# Fitting a helical minibinder to a xanthine dehydrogenase accessory factor

The target was a putative xanthine dehydrogenase accessory factor from cyanobacteria (Cyanophyceae). Its site combined a partly hydrophobic helix face, neighbouring strands, and loops offering exposed backbone, with arginines at the edge.

Target sequence: MLSRGPLVVATVVRTQGSVPHQAGAKLAVGSDGTLLGTIGGGAAEAEVIARAQTLLQTAVPVGDGDGESSPAGMQVSLDLNSPPLGVCGGRMHIWLQRWQGSLAQTLVAQILQALTQGPRAWLITPLDPQGFPYLRLGDSNVEHFASLPSRPQLLAGSWVEPLLPSPTLLIVGAGHCGLSLAQIAHLAGFRIWVQDDRPDWVTPQRFPVAERLCSEPFAQLIPHLHRIPQLYIALVTRSYSLDCQILRAIYHSGLTPHYLGMIGSRKRVQTVLRTLAQEGIPETAVS

Starting binder, 65 residues: MKIKDASNEELIDEFEKELKEGGYENTEDGKEAFGLARFARETEDPRMKAVLALAFFDVVERIKQ

Folding the sequences together gives this model.
């Protein structure tokens, strides 16, 4: 959308009472009339679109001088108790931000890089008509990271949004549970990796949503797993022996997934954990 | 109770009961479904809990067909 001209991003930054959508909801309005996202629909959304179109019409032509241009941001406050906006009884505070020119294009490229390659980053949007969004990186040496949120929220006059790469779910086991899990997790926004040492089971036909299919031994996958920023692992094998082998490999590799879980009865799971504990692998390392 | 008002854990309980009443308790597919139900109940990660519960519902529907 940005390469086709200026756009406005509307963000719900604060709500009070009963509202059609929560804080963090977004709507993008392109200069060609294209819409992406929603803030709840109805008369409230129509008013925001009209305000965004006005902000687009006041855009300054692209040039080298970014001096005293017209403001690129504005706040819109909607009272949903009063006609004509509705009868929901709540109030929404929405920030409209115009994205235009080489500054906006550079920031979009930086956002895309952070979302695909890391490190962890936050998009900071000052609620100042003369300001512009910028990134804060997680590899920076700063005390401010102790205060930066894990969820979108308003802090000190700025809307602060963590930029989280899509999580990756590694499914170990390509049986029926693995098939169902891959489909559901993909719909839930996971990147899907599937491993099973039986080549006939890890095929694109069985797993069309999988980003990566691996029939090699699990240990050969480990170097690739270290590069995944937000790794989830689900063991859905039907083999106690395979579960133990995989958990040993994870432990000895130093891999620290965000999530690690396995299928089975509680008794079976505790038996696996006791077996590994007898080998010197603590339960905290693999649960 | 009414199904539309039930929590995910209450729905898991009802579907497990249906599998037992339908005689699936000793089948390989049934044992796998019960293992997935436990996995869904006991995981603490909210995103994985939701995903695992939905996957369990999908497996139950396949077994009943």
């Amino acid at each position: 959308m940005l390469s086709r001209g200026p756009l406005v991003v509307a963000t719900v930054v604060r709500t009070q009472g009963s509202v059609p959508h929560q804080a963090g909801a977004k709507l993008a309005v392109g200069s060609d009339g294209t819409l992406l996202g929603t803030i709840g629909g109805g008369a409230a959304e129509a008013e925001v679109i009209a305000r965004a179109q006005t902000l687009l019409q006041t855009a300054v032509p692209v040039g080298d001088g970014d001096g005293e241009s017209s403001p690129a941001g504005m706040q819109v406050s909607l009272d949903l108790n009063s006609p004509p906006l509705g009868v929901c009884g709540g109030r929404m505070h929405i920030w409209l931000q115009r994205w235009q020119g080489s500054l906006a294009q550079t920031l979009v490229a930086q956002i895309l890089q952070a979302l695909t390659q890391g490190p962890r980053a936050w998009l900071i949007t000052p609620l100042d008509p003369q300001g512009f969004p910028y990134l804060r990186l997680g590899d920076s040496n700063v005390e401010h990271f102790a205060s930066l949120p894990s969820r979108p929220q308003l802090l000190a006059g700025s809307w602060v949004e963590p930029l989280l790469p899509s999580p990756t779910l590694l499914i170990v086991g390509a049986g029926h549970c693995g098939l169902s899990l891959a489909q559901i997790a993909h719909l839930a926004g996971f990147r899907i990796w599937v491993q099973d040492d039986r080549p006939d089971w890890v095929t694109p036909q069985r797993f069309p949503v999988a980003e990566r299919l691996c029939s090699e031994p699990f240990a050969q996958l480990i170097p690739h797993l270290h590069r995944i920023p937000q790794l989830y692992i689900a063991l859905v094998t039907r083999s106690y022996s395979l579960d133990c082998q995989i958990l040993r490999a994870i432990y000895h590799s130093g891999l620290t997934p965000h999530y690690l879980g396995m299928i089975g009865s509680r008794k079976r799971v505790q038996t696996v954990l006791r077996t590994l504990a007898q080998e010197g692998i603590p339960e905290t390392a693999v649960s | 109770m009414k199904i539309k008002d039930a929590s995910n854990e209450e729905l898991i309980d009802e579907f497990e009961k249906e599998l037992k009443e339908g005689g699936y308790e000793n089948t390989e597919d049934g044992k796998e479904a019960f293992g997935l139900a436990r996995f869904a109940r006991e995981t603490e990660d909210p995103r994985m809990k939701a995903v695992l519960a939905l996957a369990f519902f999908d497996v139950v529907e396949r077994i009943k067909q």

The binder presented its second and third helices to this site. Below, residues numbered up to 65 belong to the binder, and higher numbers to the target. All structures and binding outcomes were predicted by computer, and none was measured. Each mutant was compared with its parent sequence, the best design at that point.

## 1. L36Y

Modelled with the target, the L36Y mutant was seemingly a much weaker binder. Leu36, in helix 2, had rested against target Cys177, whereas the mutant could not be placed reliably. The larger, more polar tyrosine may have fitted this nonpolar contact poorly.

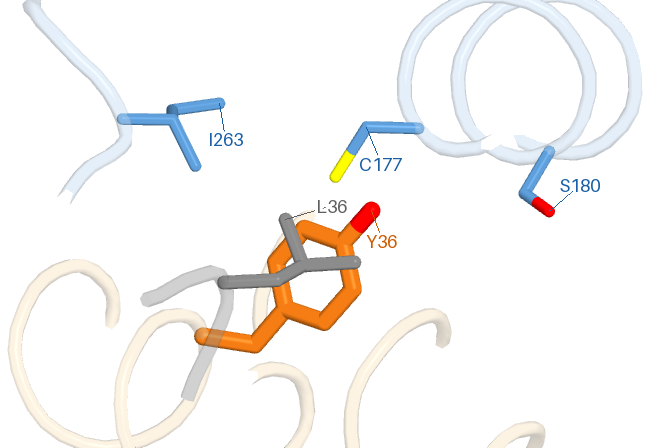
L36Y near target Cys177, Ser180 and Ile263, with the old side chain gray, the new one orange and target residues blue. In every panel, a dashed line is a polar contact in that particular model; only those that persist from model to model count as bonds in the text.

## 2. E42Q+A55M

Introducing E42Q+A55M brought a steep decline in predicted binding. Neutral Gln42 lost the salt bridge from helix 2 to target Arg266. In helix 3, Ala55 had lain against Ser180 and Leu181, while the longer methionine met Leu181 and Ile184. Glu32 and Leu36 also left Cys177. Lost charge, added bulk or both could have been responsible.

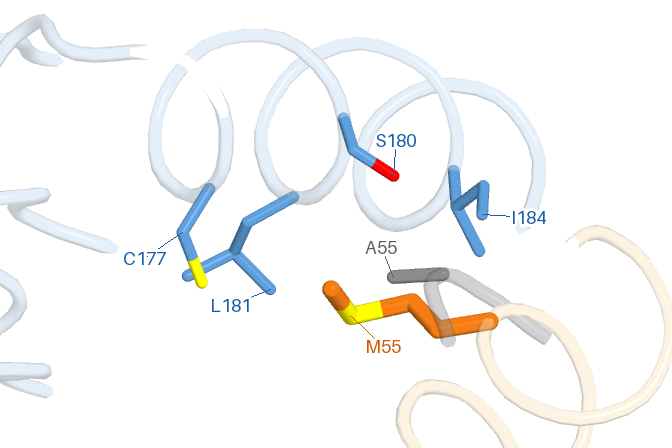
A55M beside target Ser180, Leu181 and Ile184.

## 3. E32V+R38W

Following E32V+R38W, the binder was expected to hold the target far less tightly. In helix 2, Glu32 had touched target Cys177, and Arg38 had hydrogen-bonded to the backbone of Met262 and Gly264. No trustworthy complex emerged. Tryptophan lacks arginine's array of hydrogen-bond donors, although its effect could not be separated from valine's.

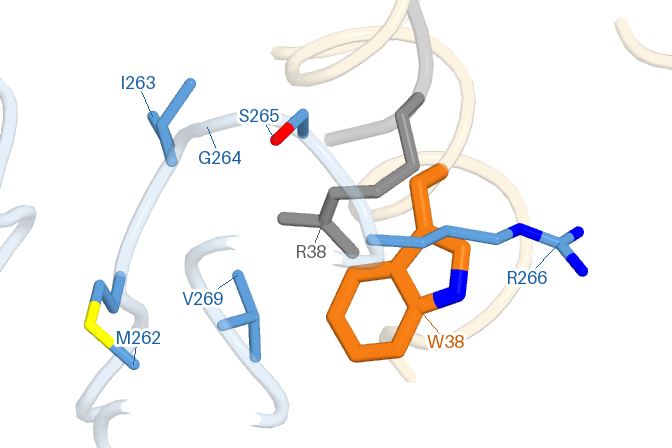
R38W beside the target segment from Met262 to Arg266.

## 4. L54I

The L54I mutant showed much poorer predicted binding. This helix 3 position still met target Ile184, but Asp58 lost its packing against Ser180, as did Arg38 against Ser265. Isoleucine branches next to the backbone, which may have altered how the helix sat.

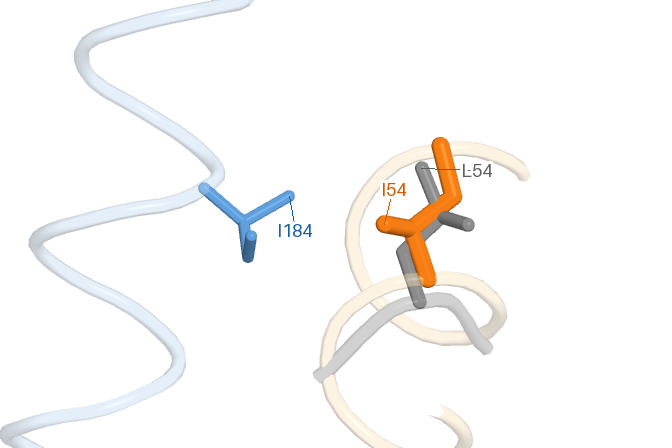
L54I next to target Ile184.

## 5. G35S

Compared with the parent sequence, G35S produced looser computed binding. Gly35, in helix 2, had only grazed target Ile263 and Gly264. Serine made fuller contact, but Phe39 parted from Ala234 and Asp45 from Tyr259. Even a small side chain may have acted as a wedge here.

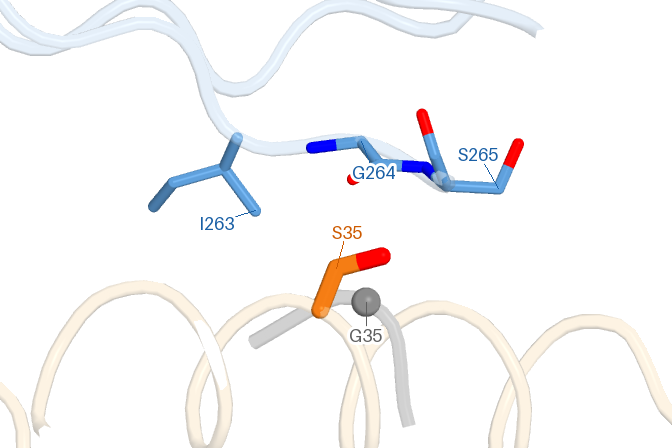
G35S facing target Ile263, Gly264 and Ser265.

## 6. L54F

In the modelled complex, the L54F mutant appeared to be a stronger binder. Phenylalanine kept the contact with target Ile184, while Asp29 and Glu32 gained salt bridges to Arg238. The ring plausibly offered a broader nonpolar surface without isoleucine's early branching, though the local contact did not explain the new bridges. This mutant became the parent sequence.

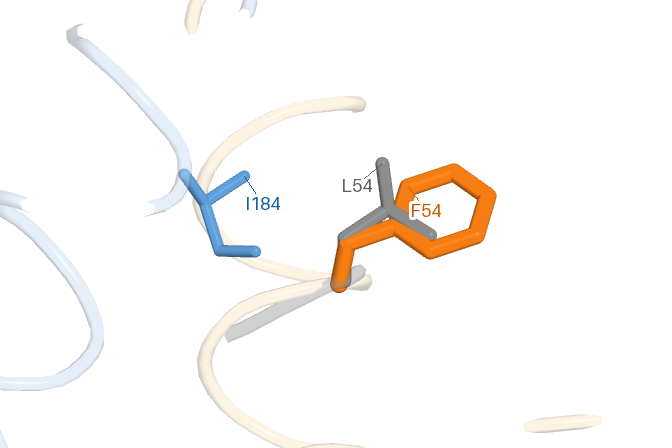
L54F next to target Ile184.

## 7. E32K+R38T

With E32K+R38T came a decline in predicted binding. Lys32 put a positive charge near target Arg238, and the salt bridges from positions 29 and 32 disappeared. Thr38 still touched Gly264 and Ser265 but lacked arginine's hydrogen bonds to the backbone. Either loss could have mattered.

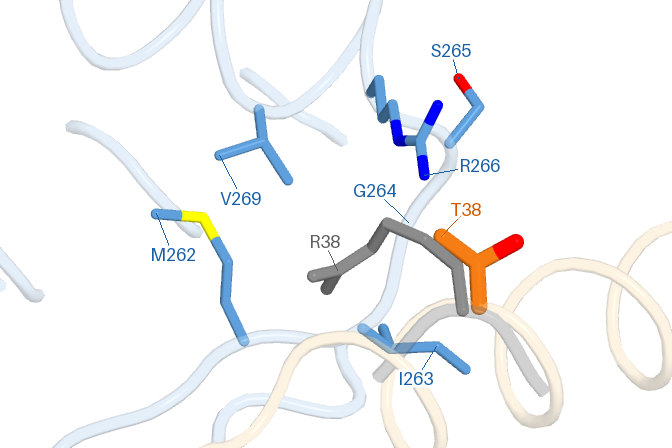
R38T alongside target Met262, Gly264, Ser265 and Arg266.

## 8. F39T+V51W

After F39T+V51W, the binder was predicted to attach far less tightly. Phe39, in helix 2, had covered target Ala234, Tyr259 and Gly261 through Ile263, while Val51, in helix 3, had nestled against Ile184 and Ala185. The mutant's placement was uncertain. Threonine may have left a gap, or tryptophan may have crowded the target helix.

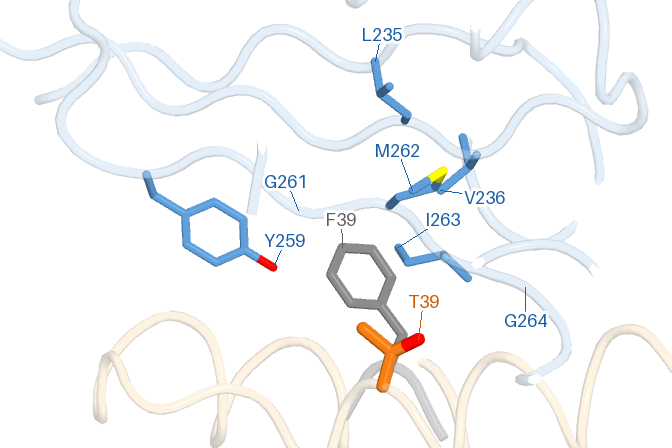
F39T among target Tyr259, Gly261, Met262 and Ile263.

## 9. L36E

The L36E mutant displayed far poorer computed binding. Leu36 had contacted target Cys177 and Ile263, and glutamate yielded no dependable arrangement. Burying a charge there would probably be costly. Together with the tyrosine result, this suggested a preference for a medium-sized nonpolar side chain.

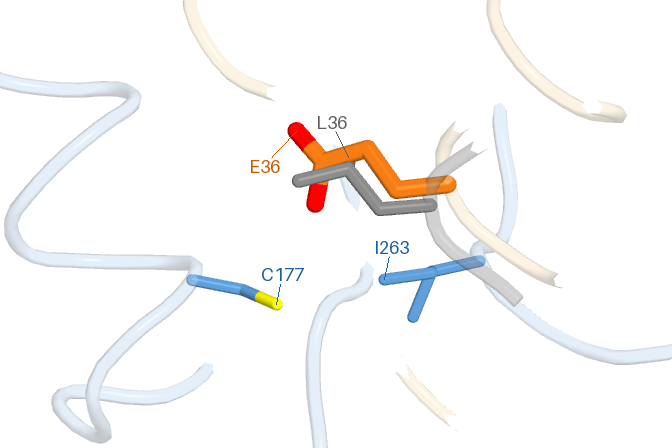
L36E near target Cys177 and Ile263.

## 10. F39R+R62M

Relative to the parent sequence, F39R+R62M gave roughly equivalent predicted binding. Arg39 surrendered much of phenylalanine's packing but kept target Ile263 and hydrogen-bonded to Tyr259, which lost its bond to Thr43. Late in helix 3, Met62 exchanged hydrogen bonds with Ser180 and Gln183 for contact with His176. Gains and losses may have cancelled, and neither replacement was retained.

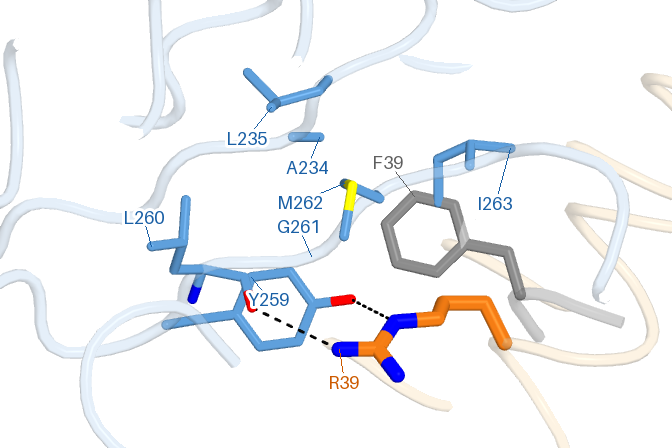
F39R with target Tyr259, Met262 and Ile263.

## 11. G35T+V51W

The G35T+V51W mutant emerged from modelling as an apparently much weaker binder. It found no convincing position on the target. Both replacements added bulk, one facing the target's Ile263 to Ser265 loop and the other where valine had met Ile184 and Ala185. Crowding at either place would fit the earlier results.

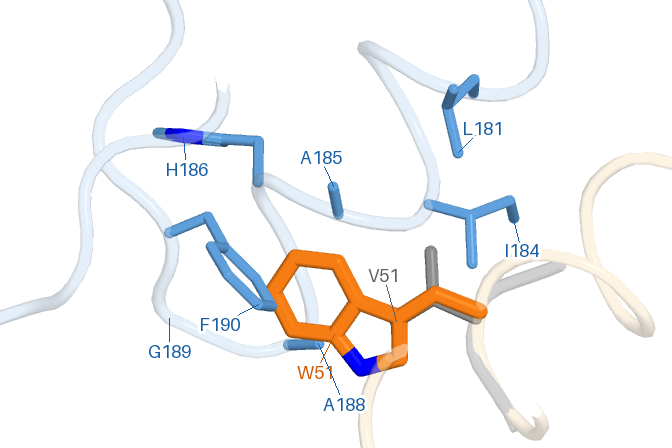
V51W, superimposed on the earlier design's pose, near target Ile184, Ala185 and Phe190.

## 12. F39S+A55R

Introducing F39S+A55R led to a sharp fall in expected binding. Serine removed the ring that had covered the target around Met262, and arginine put a long, charged chain where alanine had fitted against Ser180 and Leu181. Without a reliable structure, the cause remained open, although both mutants that enlarged position 55 had fared badly.

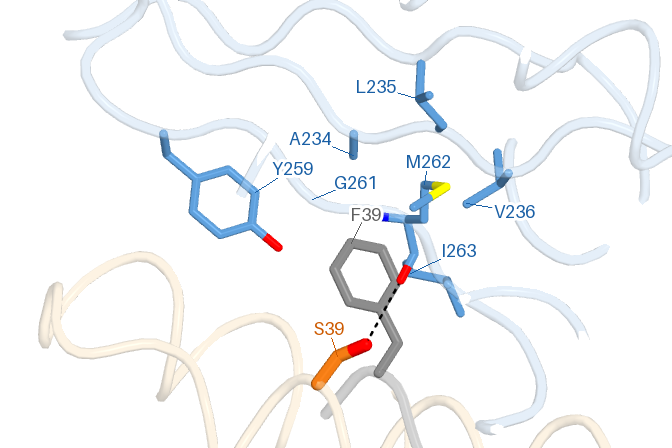
F39S among target Ala234, Tyr259, Met262 and Ile263.

## 13. E28P

Following E28P, the binder was predicted to grip the target more tightly. Glu28 had made no lasting target contact, and proline merely brushed Arg238, so contacts did not explain the gain. Proline may have steadied the beginning of helix 2. E28P joined L54F in the parent sequence.

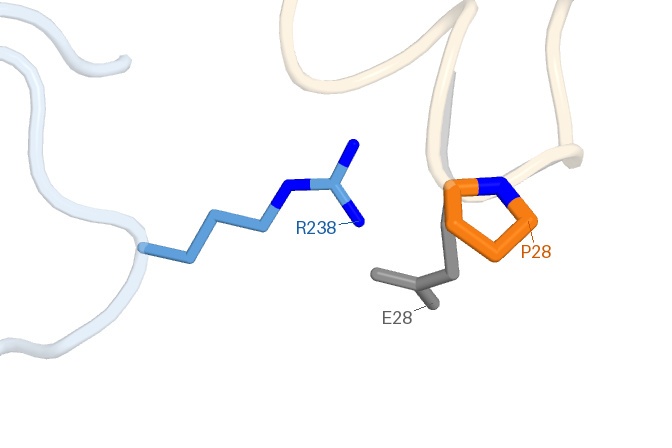
E28P near target Arg238.

## 14. M48W

The M48W mutant showed far poorer binding in the model. Like methionine, tryptophan at this helix 3 position touched target Leu169, Phe190, Tyr232 and Tyr259. However, the salt bridges to Arg238 vanished, and binder Arg38 approached the similarly charged Arg266. The rigid ring may have tilted the whole binder.

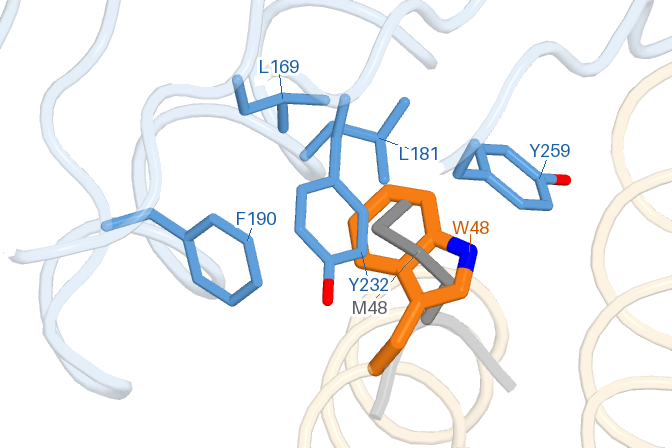
M48W amid target Leu169, Phe190, Tyr232 and Tyr259.

## 15. N8L+F39L

Set against the parent sequence, N8L+F39L produced tighter predicted binding. Position 8, in helix 1, had no persistent target contact before or after. Leu39 held on to target Gly261, Met262 and Ile263 while releasing Ala234 and Tyr259. Leucine might have fitted better there, or stabilized helix 1 at position 8, but neither replacement was tested alone. Both were carried forward.

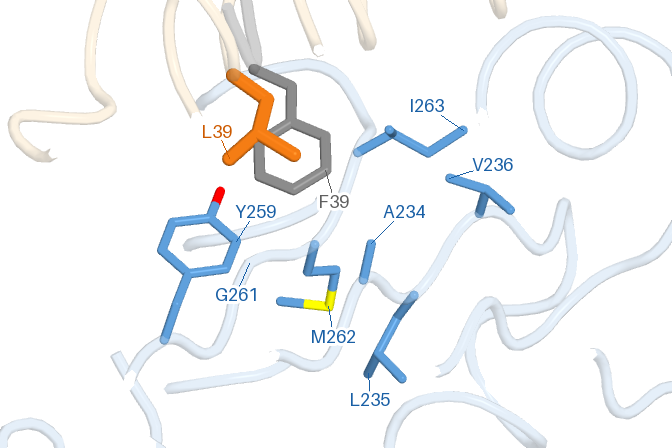
F39L beside target Gly261, Met262 and Ile263.

## 16. T43E

Modelled on the target, the T43E mutant seemed a weaker binder. Thr43, in the loop between helices 2 and 3, had hydrogen-bonded to target Tyr259. Glutamate kept the contact without the bond, and Arg38 and Met48 lost some packing. Threonine's short, hydroxyl-bearing side chain probably suited the spacing better.

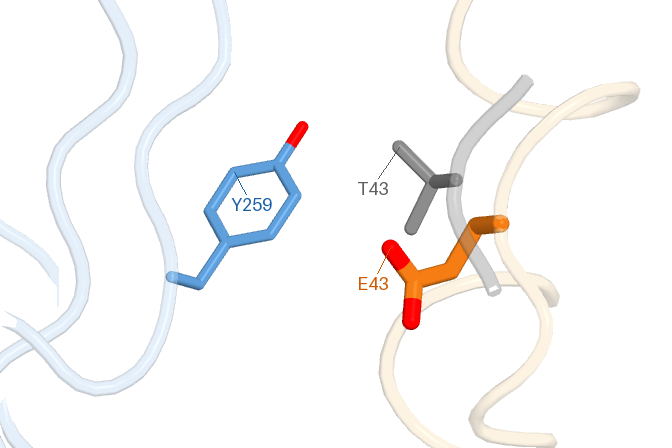
T43E next to target Tyr259.

## 17. V59A

Introducing V59A gave no appreciable shift in predicted binding. Val59, in helix 3, had touched target Cys177, whereas the backbone of Ala59 hydrogen-bonded to His176 and Ser180. Ile63 reached His176, and Ala55 took over from Val51 against Ile184. These changes apparently balanced, and valine was kept.

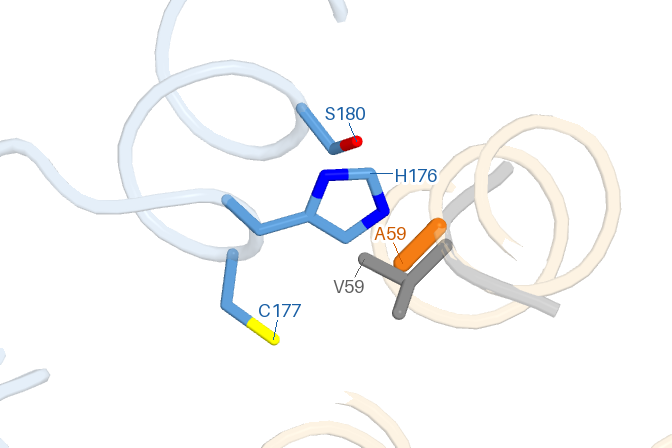
V59A near target His176, Cys177 and Ser180.

## What the target wanted from a binder

The best design carried N8L+E28P+F39L+L54F and was predicted, in a confidently modelled complex, to bind far better than the starting binder.

Final sequence: MKIKDASLEELIDEFEKELKEGGYENTPDGKEAFGLARLARETEDPRMKAVLAFAFFDVVERIKQ

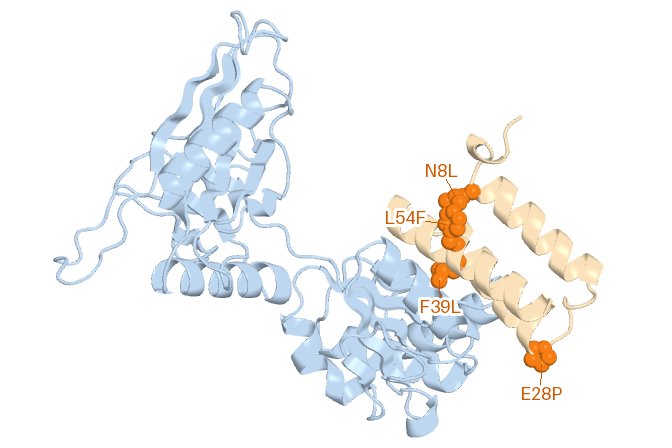
The final complex, with the target pale blue, the binder pale orange and the replaced side chains as orange spheres.

The predictions favored a nonpolar centre with carefully sized side chains: Leu36 against target Cys177 and Ile263, flexible Met48 against Leu169, Tyr232 and Tyr259, and Phe54 against Ile184. Leu39, compact Val51 and small Ala55 completed it, although their support came only from paired replacements. Glycine was preferred at position 35, facing the target loop, and proline at position 28.

Around this centre, the models favored acidic residues at 29 and 32 for target Arg238 and at 42 for Arg266, with Arg38 bonding to exposed backbone and Thr43 to Tyr259. Of these, only position 43 was tested alone. The predictions argued against tyrosine or glutamate at 36, isoleucine at 54 and extra bulk at 35 or 48. More tentatively, they disfavored large residues at 51 or 55 and any replacement that removed the charged contacts at the rim.